Designing a minibinder against ribosomal protein uL22: a walk through the substitutions

Picture a phenylalanine on a protein surface, its broad, greasy ring waiting for a partner. What would you put opposite it? Around it lie a proline, a few valines and, on either side, a good deal of positive charge. This is the site we study on the large ribosomal subunit protein uL22 from Symbiobacterium thermophilum, a protein that helps build the large subunit of the ribosome. The sequence here may be one domain of it.

The target, uL22: MEVKASARFVRIAPRKVRVVIDLVRGKSVNEALALLKFIPKRASEPVAKVIASAAANAEHNFSLNKDNLYIAKAYVDQGPTLKRYHPRQRGQAFPILKRTSHITVVVKEKEAK

The starting minibinder, 89 residues: DEEEEFEELKELVDEFIDSDDEEEDEELLDELYKLLKKLFEKVFFGSSESYKKRRAKLRYLLRIFFFLSKFDPEFAEAYKKYEAIFKKQ

Computed backbone of the complex, before any changes:
């Protein structure tokens, strides 16, 4: 039984959030949430929210035990690119490309044994 | 002052997290390394704050070193060094 959650249009570069995703893939939900507390909140909070949503869906919709869930799949898709101006460069505005990410997490129950 | 430097650190970390440009990343990592090293040593040798508050600041800096070590091995070397110093207190 796979239970999925996603967050779309997250204002973090895909390459940066993929590093966070790689750290949590395969871990139990509880281990992943604990590890994310050691990561800067800007990068970790969106991932933690998606994990929590997937676990909540599993508990609510399928009566699964959160303590018995692990992250079976986790991946990041590239979202739209935003153009921003950086005001600190010599009083001139220079365009900066700011990418967004779509984060997906799938949780499953651990097998007995 | 120190509070201003911590605010700058937060902004640079956020800017790095948002960036997807390799040249910008290299520049931000250079700035982050210098600022993190400066702040860690400044807080570690400072005596104007309570022990608990000083330790919380040092832990925060170590978490940033740890995160950035995933992108640049120079931060991994710094993390090991400063973690050892942190534990001696």
């Amino acid at each position: 039984m796979e239970v999925k959650a996603s967050a779309r249009f997250v204002r973090i570069a895909p390459r940066k959030v993929r590093v966070v995703i790689d750290l949590v893939r395969g871990k139990s939900v509880n281990e992943a949430l604990a590890l994310l507390k050691f990561i800067p909140k800007r990068a970790s909070e969106p991932v933690a929210k998606v994990i929590a949503s997937a676990a909540a869906n599993a508990e609510h919709n399928f009566s699964l035990n959160k303590d018995n869930l692990y992250i079976a799949k986790a991946y990041v898709d590239q979202g739209p690119t935003l153009k921003r101006y950086h005001p600190r460069q010599r009083g001139q505005a220079f365009p900066i490309l700011k990418r967004t990410s779509h984060i997906t997490v799938v949780v499953k129950e651990k097998e007995a044994k | 002052d120190e509070e201003e430097e911590f605010e700058e650190l937060k902004e640079l970390v956020d800017e790095f997290i948002d960036s997807d440009d390799e040249e910008e990343d290299e520049e931000l990592l250079d700035e982050l390394y210098k600022l993190l090293k400066k702040l860690f040593e400044k807080v570690f040798f400072g005596s104007s704050e309570s022990y608990k508050k000083r330790r919380a600041k040092l832990r925060y800096l170590l978490r940033i070193f740890f995160f950035l070590s995933k992108f640049d091995p120079e931060f991994a070397e710094a993390y090991k060094k400063y973690e050892a110093i942190f534990k001696k207190q």

The ring is the target's Phe38. Near it are the target's Ile39, Pro40, Val19 and Val20, with Lys16, Arg42 and Arg99 supplying charge. The binder's helix 1 and the loop after it face Lys16, Arg42 and Arg99, while its helix 3 lies over the greasy patch. Nothing here was measured at the bench: the structures are computed, and each call of better or worse rests on a structure prediction model's own judgement of the interface. In each round we alter the best design so far, which we call the baseline.

1. Take E15Q: keep or toss, binding-wise? Prediction: either; binding is unaffected. The binder's Glu15, on helix 1, hydrogen-bonds to the target's His86 and forms a salt bridge with its Arg88. Gln15 has no charge and holds no steady contact, though the binder's Phe66 now meets the target's Phe38. We infer that the lost charge pairing was contributing little. The baseline stays as it was.

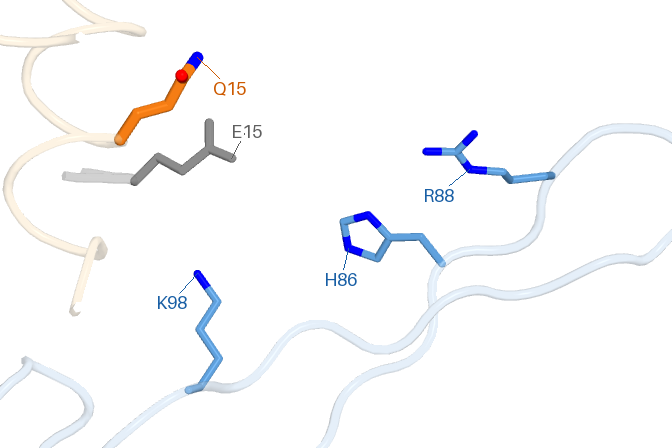
Close-up of E15Q near the target's His86, Arg88 and Lys98, with the old side chain in gray, the new one in orange and target residues in blue. In every panel, a dashed line is a polar contact in that particular model; the text goes by what most predictions agree on, which may be fewer bonds.

2. Tell me whether D18L with S19E affects how the binder binds the target. Prediction: it seems to; binding weakens greatly. At the end of helix 1, the binder's Asp18 pairs its negative charge with the target's Arg42. Next door in the loop, Ser19 uses its backbone to hydrogen-bond to the target's Lys16. With both substitutions the model finds no placement it trusts, so new contacts can't be read. Leucine cannot form a salt bridge, which may be part of the reason, but the pair was tested together and the blame can't be divided. The baseline is unchanged.

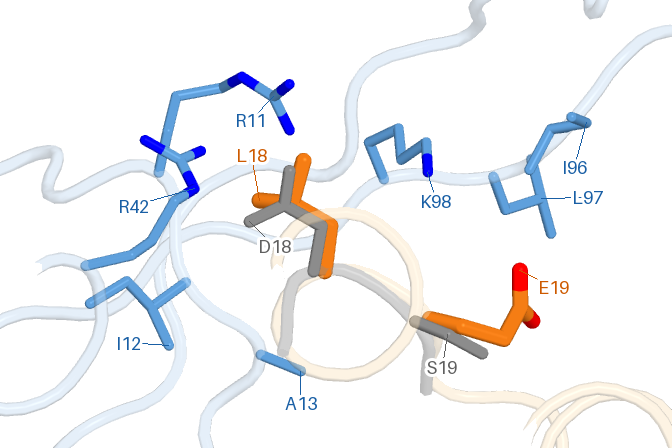
Close-up of D18L and S19E, laid onto the earlier design's pose, with the target's Arg42, Leu97 and Lys98 among the residues drawn.

3. What does F67L do to binding? Prediction: it weakens binding. The binder's Phe67, in the middle of helix 3, lies against the target's Ile39, Pro40 and Ala43. Leu67 keeps Pro40 and Ala43 but loses Ile39, and the binder's Val13 also lets go of Pro40. Phe66 gains Phe38, which evidently doesn't make up the difference. The likely reason is size: leucine is smaller than phenylalanine and has no ring. We keep Phe67.

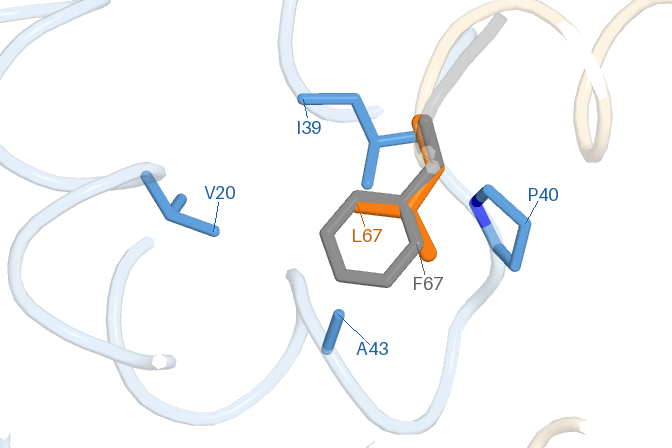
Close-up of F67L beside the target's Val20, Ile39, Pro40 and Ala43.

4. F16Y together with I17S: keep or toss, binding-wise? Prediction: toss; binding worsens by a wide margin. Both residues are on helix 1. The binder's Phe16 covers the target's Lys16 and hydrogen-bonds to it through its backbone, while Ile17 rests on the target's Arg42 and Ala43. The altered design has no dependable pose. Serine is smaller and more polar than isoleucine, a plausible cause, yet this round alone cannot separate it from the new tyrosine. Neither substitution is carried forward.

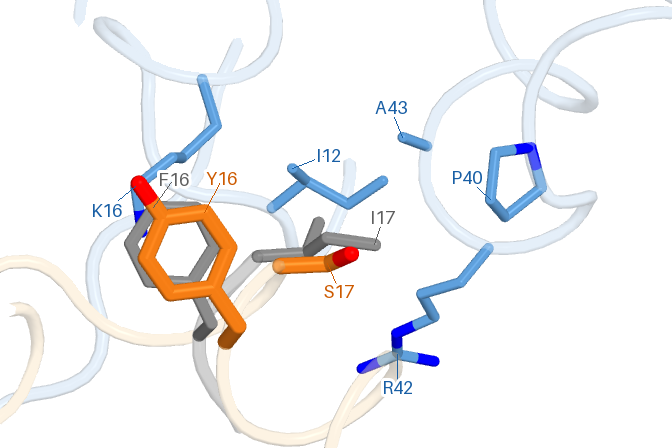
Close-up of F16Y and I17S near the target's Lys16, Pro40, Arg42 and Ala43.

5. Tell me whether F67M with F71Y affects how the binder binds the target. Prediction: it seems to; binding weakens severely. These are neighboring turns of helix 3. Phe67 covers the target's Ile39, Pro40 and Ala43, and Phe71 touches its Lys16 and Val19. The model cannot place the double variant with confidence. Methionine gives up the ring at 67, in keeping with the loss seen for leucine there, but Tyr71 could share the responsibility. Both phenylalanines stay.

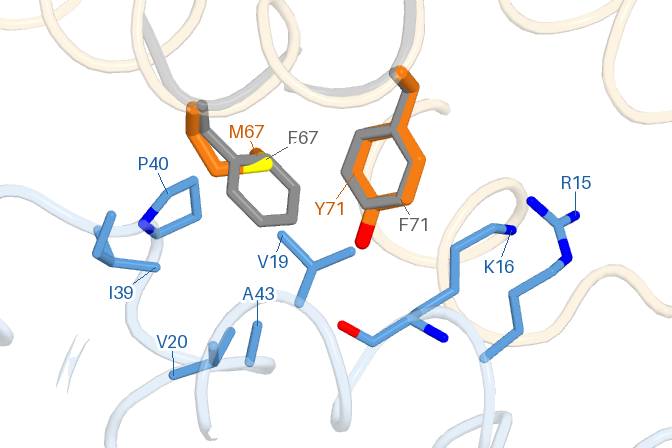
Close-up of F67M and F71Y, laid onto the earlier design's pose, with the target's Lys16, Val19, Ile39 and Pro40 among the residues drawn.

6. What does K70F do to binding? Prediction: nothing notable; binding holds steady. The binder's Lys70, on helix 3, leans on the target's Val19. Phe70 keeps that contact and adds the target's Leu23, while the binder's Phe66 reaches Phe38. More greasy contact might lead you to expect a gain, and the contacts don't explain why none appears. Lys70 remains in the baseline.

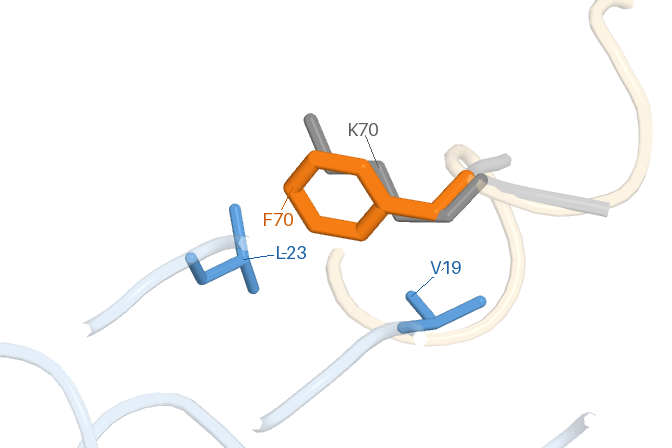
Close-up of K70F beside the target's Val19 and Leu23.

7. Now E11P: keep or toss, binding-wise? Prediction: either; binding is unaffected. The binder's Glu11 is on helix 1 and makes no steady contact with the target, and neither does Pro11. Proline often disturbs a helix, so you might worry about the fold, but no cost shows up in this prediction. With no contact to lose, a flat result is unsurprising. Glu11 stays.

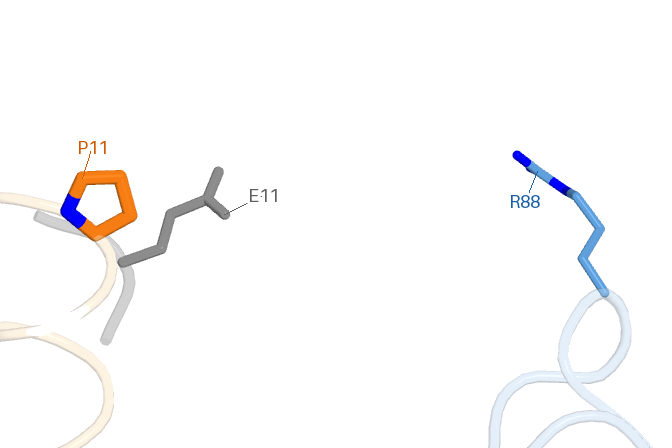
Close-up of E11P, with the target's Arg88 drawn.

8. Tell me whether F16S with F67V affects how the binder binds the target. Prediction: it seems to; binding weakens dramatically. Here two aromatic residues go at once: Phe16, over the target's Lys16, and Phe67, over its Ile39, Pro40 and Ala43. No reliable pose comes back. Both replacements are smaller and lack a ring, so lost surface coverage is a fair inference, though we can't say which position matters more. The baseline keeps both phenylalanines.

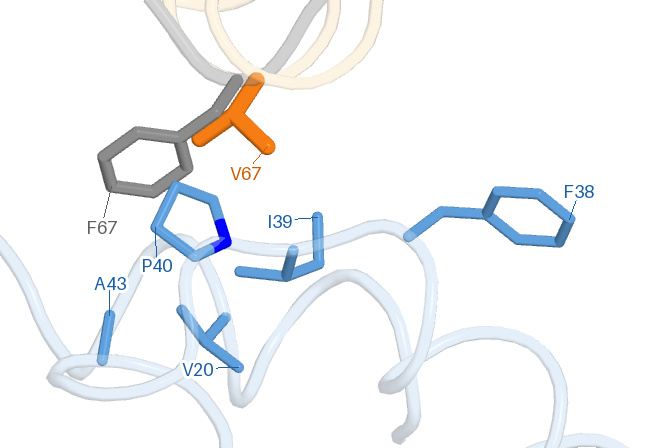
Close-up of F67V, laid onto the earlier design's pose, with the target's Phe38, Ile39, Pro40 and Ala43 among the residues drawn.

9. What does F67Y, paired with E74R, do to binding? Prediction: it strengthens binding. Tyr67 keeps all of Phe67's contacts with the target's Ile39, Pro40 and Ala43, adds Val19, and uses its side chain to hydrogen-bond to the backbone of the target's Lys16. The binder's Phe66 and Tyr79 also reach Phe38. Position 74, on helix 4, has no steady contact before or after. A ring that also carries a polar hydroxyl offers a natural explanation, but Arg74 was never tested apart from it. Both substitutions enter the new baseline.

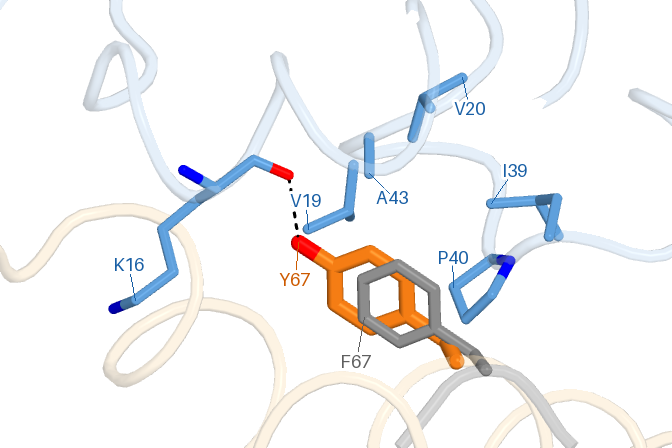
Close-up of F67Y beside the target's Lys16, Val19, Ile39, Pro40 and Ala43.

10. S19A together with D20E: keep or toss, binding-wise? Prediction: toss; binding worsens. Both positions are in the loop after helix 1. Ala19 retains the backbone hydrogen bond to the target's Lys16. The binder's Asp20 had salt bridges with the target's Arg15 and Arg99. Glu20 has neither, touching Leu97 and Lys98 instead and hydrogen-bonding through its side chain to the backbone of Arg99. Glutamate has the same charge but is longer, and that extra length may spoil the pairing. The two changes weren't separated, and neither is kept.

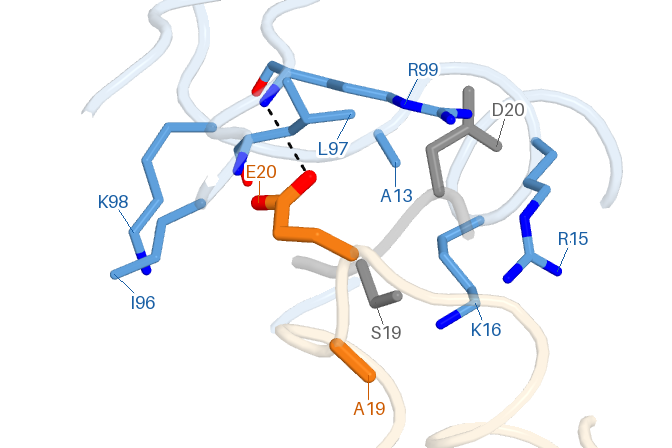
Close-up of S19A and D20E near the target's Arg15, Lys16, Leu97, Lys98 and Arg99.

11. Tell me whether K42M affects how the binder binds the target. Prediction: it doesn't appear to. The binder's residue 42 is on helix 2, out of steady contact with the target as either lysine or methionine. Elsewhere, the binder's Phe66 and Tyr79 lose their hold on the target's Phe38, yet the prediction doesn't move, and the contacts don't tell us why. Lys42 stays.

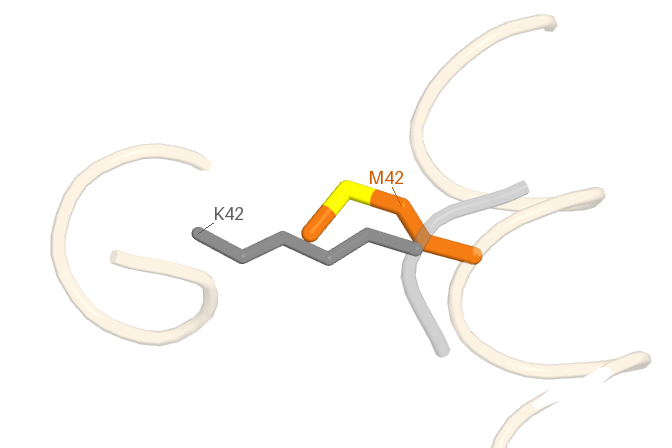
Close-up of K42M, where no target residue is close enough to be drawn.

12. What does F16E, paired with E27D, do to binding? Prediction: it weakens binding drastically. An acid facing the target's Lys16 sounds attractive on charge alone. Yet the model gives no pose worth trusting, so we can't see whether any such pairing forms. Glu27, on helix 2, had no steady contact to lose, which makes the missing ring at 16 the likelier cause, though not a proven one. The baseline keeps Phe16 and Glu27.

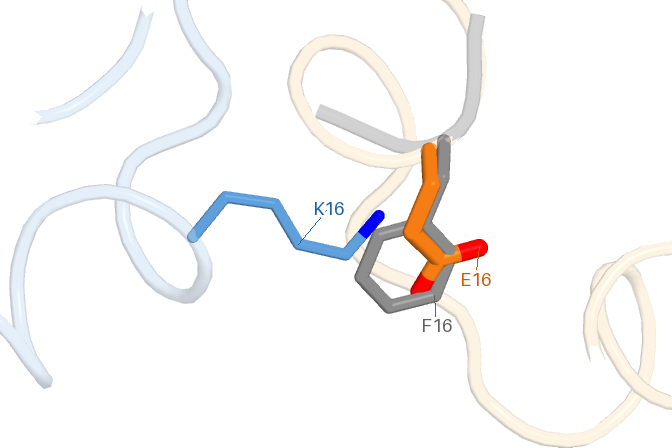
Close-up of F16E, laid onto the earlier design's pose, beside the target's Lys16.

13. F16Y, this time on its own: keep or toss, binding-wise? Prediction: either; binding is unaffected. Tyr16 covers the target's Lys16 as Phe16 did and keeps the backbone hydrogen bond to it. Both side chains are aromatic and similar in size, which probably explains the tie. Think back to F16Y with I17S: this result shifts suspicion toward Ser17, with the caution that the baseline has changed since. Phe16 is retained.

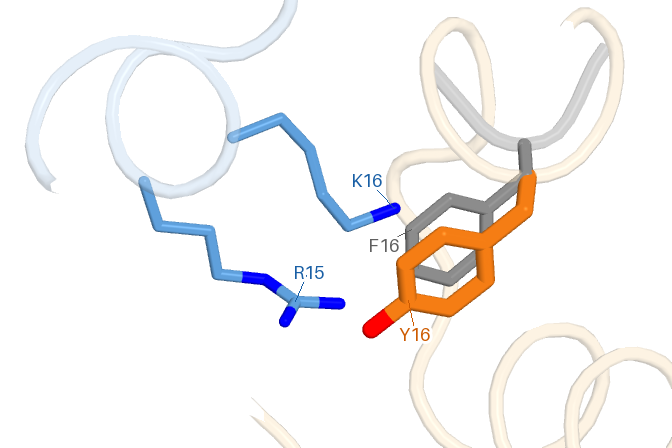
Close-up of F16Y beside the target's Arg15 and Lys16.

14. Tell me whether R63G affects how the binder binds the target. Prediction: it seems to; binding improves greatly. The binder's Arg63, on helix 3, lies on the target's Phe38, and its side chain hydrogen-bonds to the backbone of the target's Lys37. Gly63 gives up nearly all of that, coming only marginally close to Phe38 and Pro40. Meanwhile the binder's Leu62 settles on Phe38, and Tyr67 reaches the target's Val20. We infer that removing a bulky, charged side chain makes room for greasy neighbors. As a lone substitution, R63G can take the credit, and it joins the baseline.

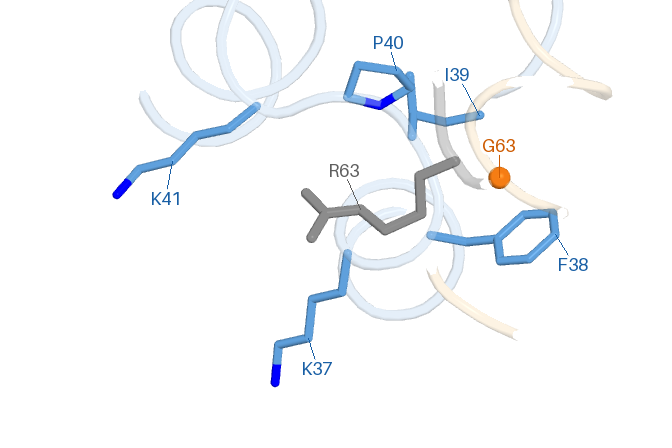
Close-up of R63G near the target's Lys37, Phe38, Ile39, Pro40 and Lys41.

15. What does F16I, paired with L62A, do to binding? Prediction: it weakens binding very strongly. Phe16 covers the target's Lys16, and Leu62, on helix 3, covers its Phe38. Afterwards the model has no convincing pose to offer. Both new side chains are smaller, so a loss of greasy coverage at two places is the simplest inference, with no way to weigh one against the other. Phe16 and Leu62 stay.

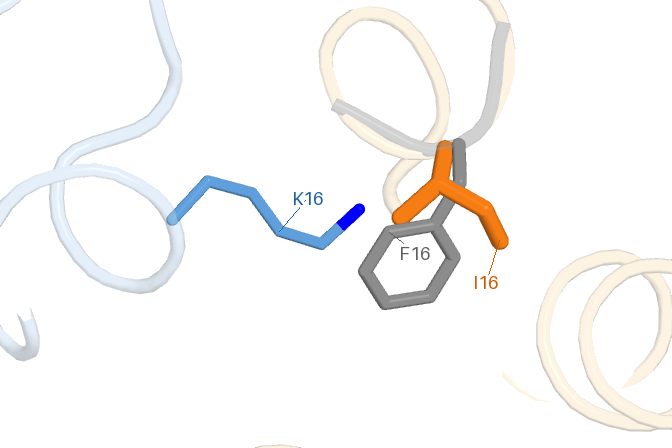
Close-up of F16I, laid onto the earlier design's pose, beside the target's Lys16.

16. K52E: keep or toss, binding-wise? Prediction: either; binding is unaffected. The binder's residue 52 is on helix 3 but has no steady contact with the target, whether lysine or glutamate. Even a full reversal of charge seems to matter little here, presumably because nothing on the target is near enough to respond. Lys52 stays.

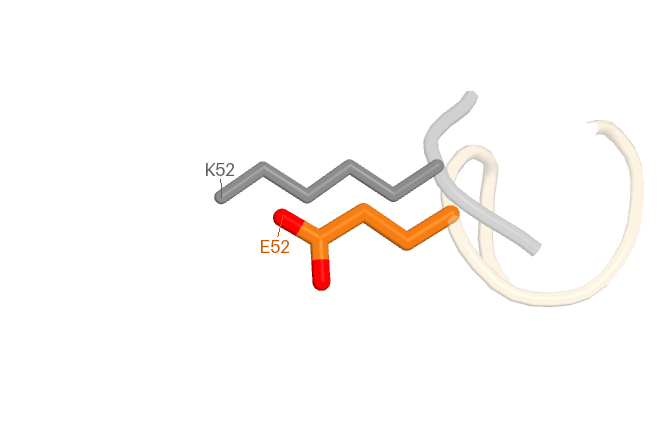
Close-up of K52E, where no target residue is close enough to be drawn.

17. Tell me whether F16L with D20Q affects how the binder binds the target. Prediction: it seems to; binding weakens. Leu16 keeps the backbone hydrogen bond to the target's Lys16 but no longer covers that residue. Gln20 still hydrogen-bonds through its side chain to the backbone of the target's Arg99 and touches Leu97 and Lys98, but, being uncharged, it loses the salt bridge with Arg99. The binder's Phe71 gains Arg15, without rescuing the result. Either substitution could be at fault, and neither is adopted.

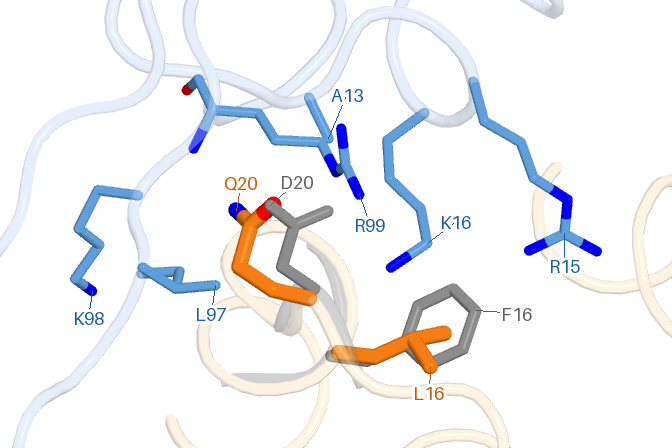
Close-up of F16L and D20Q near the target's Arg15, Lys16, Leu97, Lys98 and Arg99.

18. What does F6M do to binding? Prediction: nothing notable; binding holds steady. The binder's residue 6, near the start of helix 1, has no steady contact with the target as phenylalanine or as methionine. With nothing at the interface altered, there is little for the prediction to respond to. Phe6 stays.

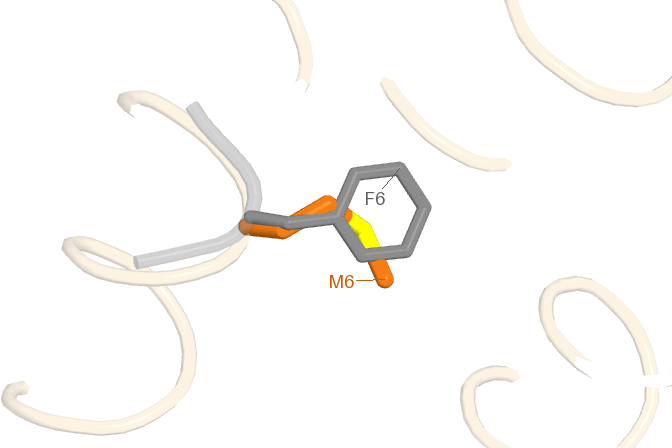
Close-up of F6M, where no target residue is close enough to be drawn.

The overall best is therefore the baseline set by R63G, which also carries F67Y and E74R. It is predicted to bind far better than the starting design.

The final design: DEEEEFEELKELVDEFIDSDDEEEDEELLDELYKLLKKLFEKVFFGSSESYKKRRAKLRYLLGIFFYLSKFDPRFAEAYKKYEAIFKKQ

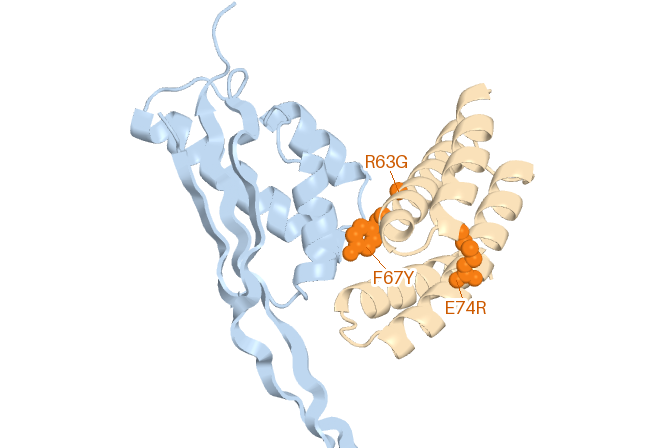
The whole final complex, with the target in pale blue, the binder in pale orange and the side chains that differ from the start as orange spheres.

So what does this target want from a binder? The predictions favor a greasy helix 3 over the target's Phe38, Ile39 and Pro40. At position 67 they favor an aromatic residue, with tyrosine ahead of phenylalanine, although tyrosine's gain came alongside E74R. Leucine there is predicted to cost binding, and methionine and valine appear only in failed pairs. At 63, glycine is strongly favored over arginine, the only other residue tried. Leucine at 62 then covers Phe38 and looks worth keeping, though alanine was tested only together with F16I.

On helix 1, position 16 favors an aromatic side chain over the target's Lys16, and phenylalanine and tyrosine come out level. Serine, glutamate, isoleucine and leucine all sit in losing pairs, so avoid them, with some doubt. Keep isoleucine at 17, where serine is suspect. Aspartates at 18 and 20 suit the target's Arg42 and Arg99. Swapping them, even for glutamate or glutamine at 20, came with predicted losses, always in company with another change.

Finally, don't count contacts and stop there. Position 15 lost its contacts and position 70 gained one, and neither moved the prediction. Positions 6, 11, 42 and 52 tolerated the single substitutions tried, which may leave them free for other design needs. What the predictions favor most is well-placed aromatic and greasy cover, acids facing the arginines, and no bulky charge crowding Phe38.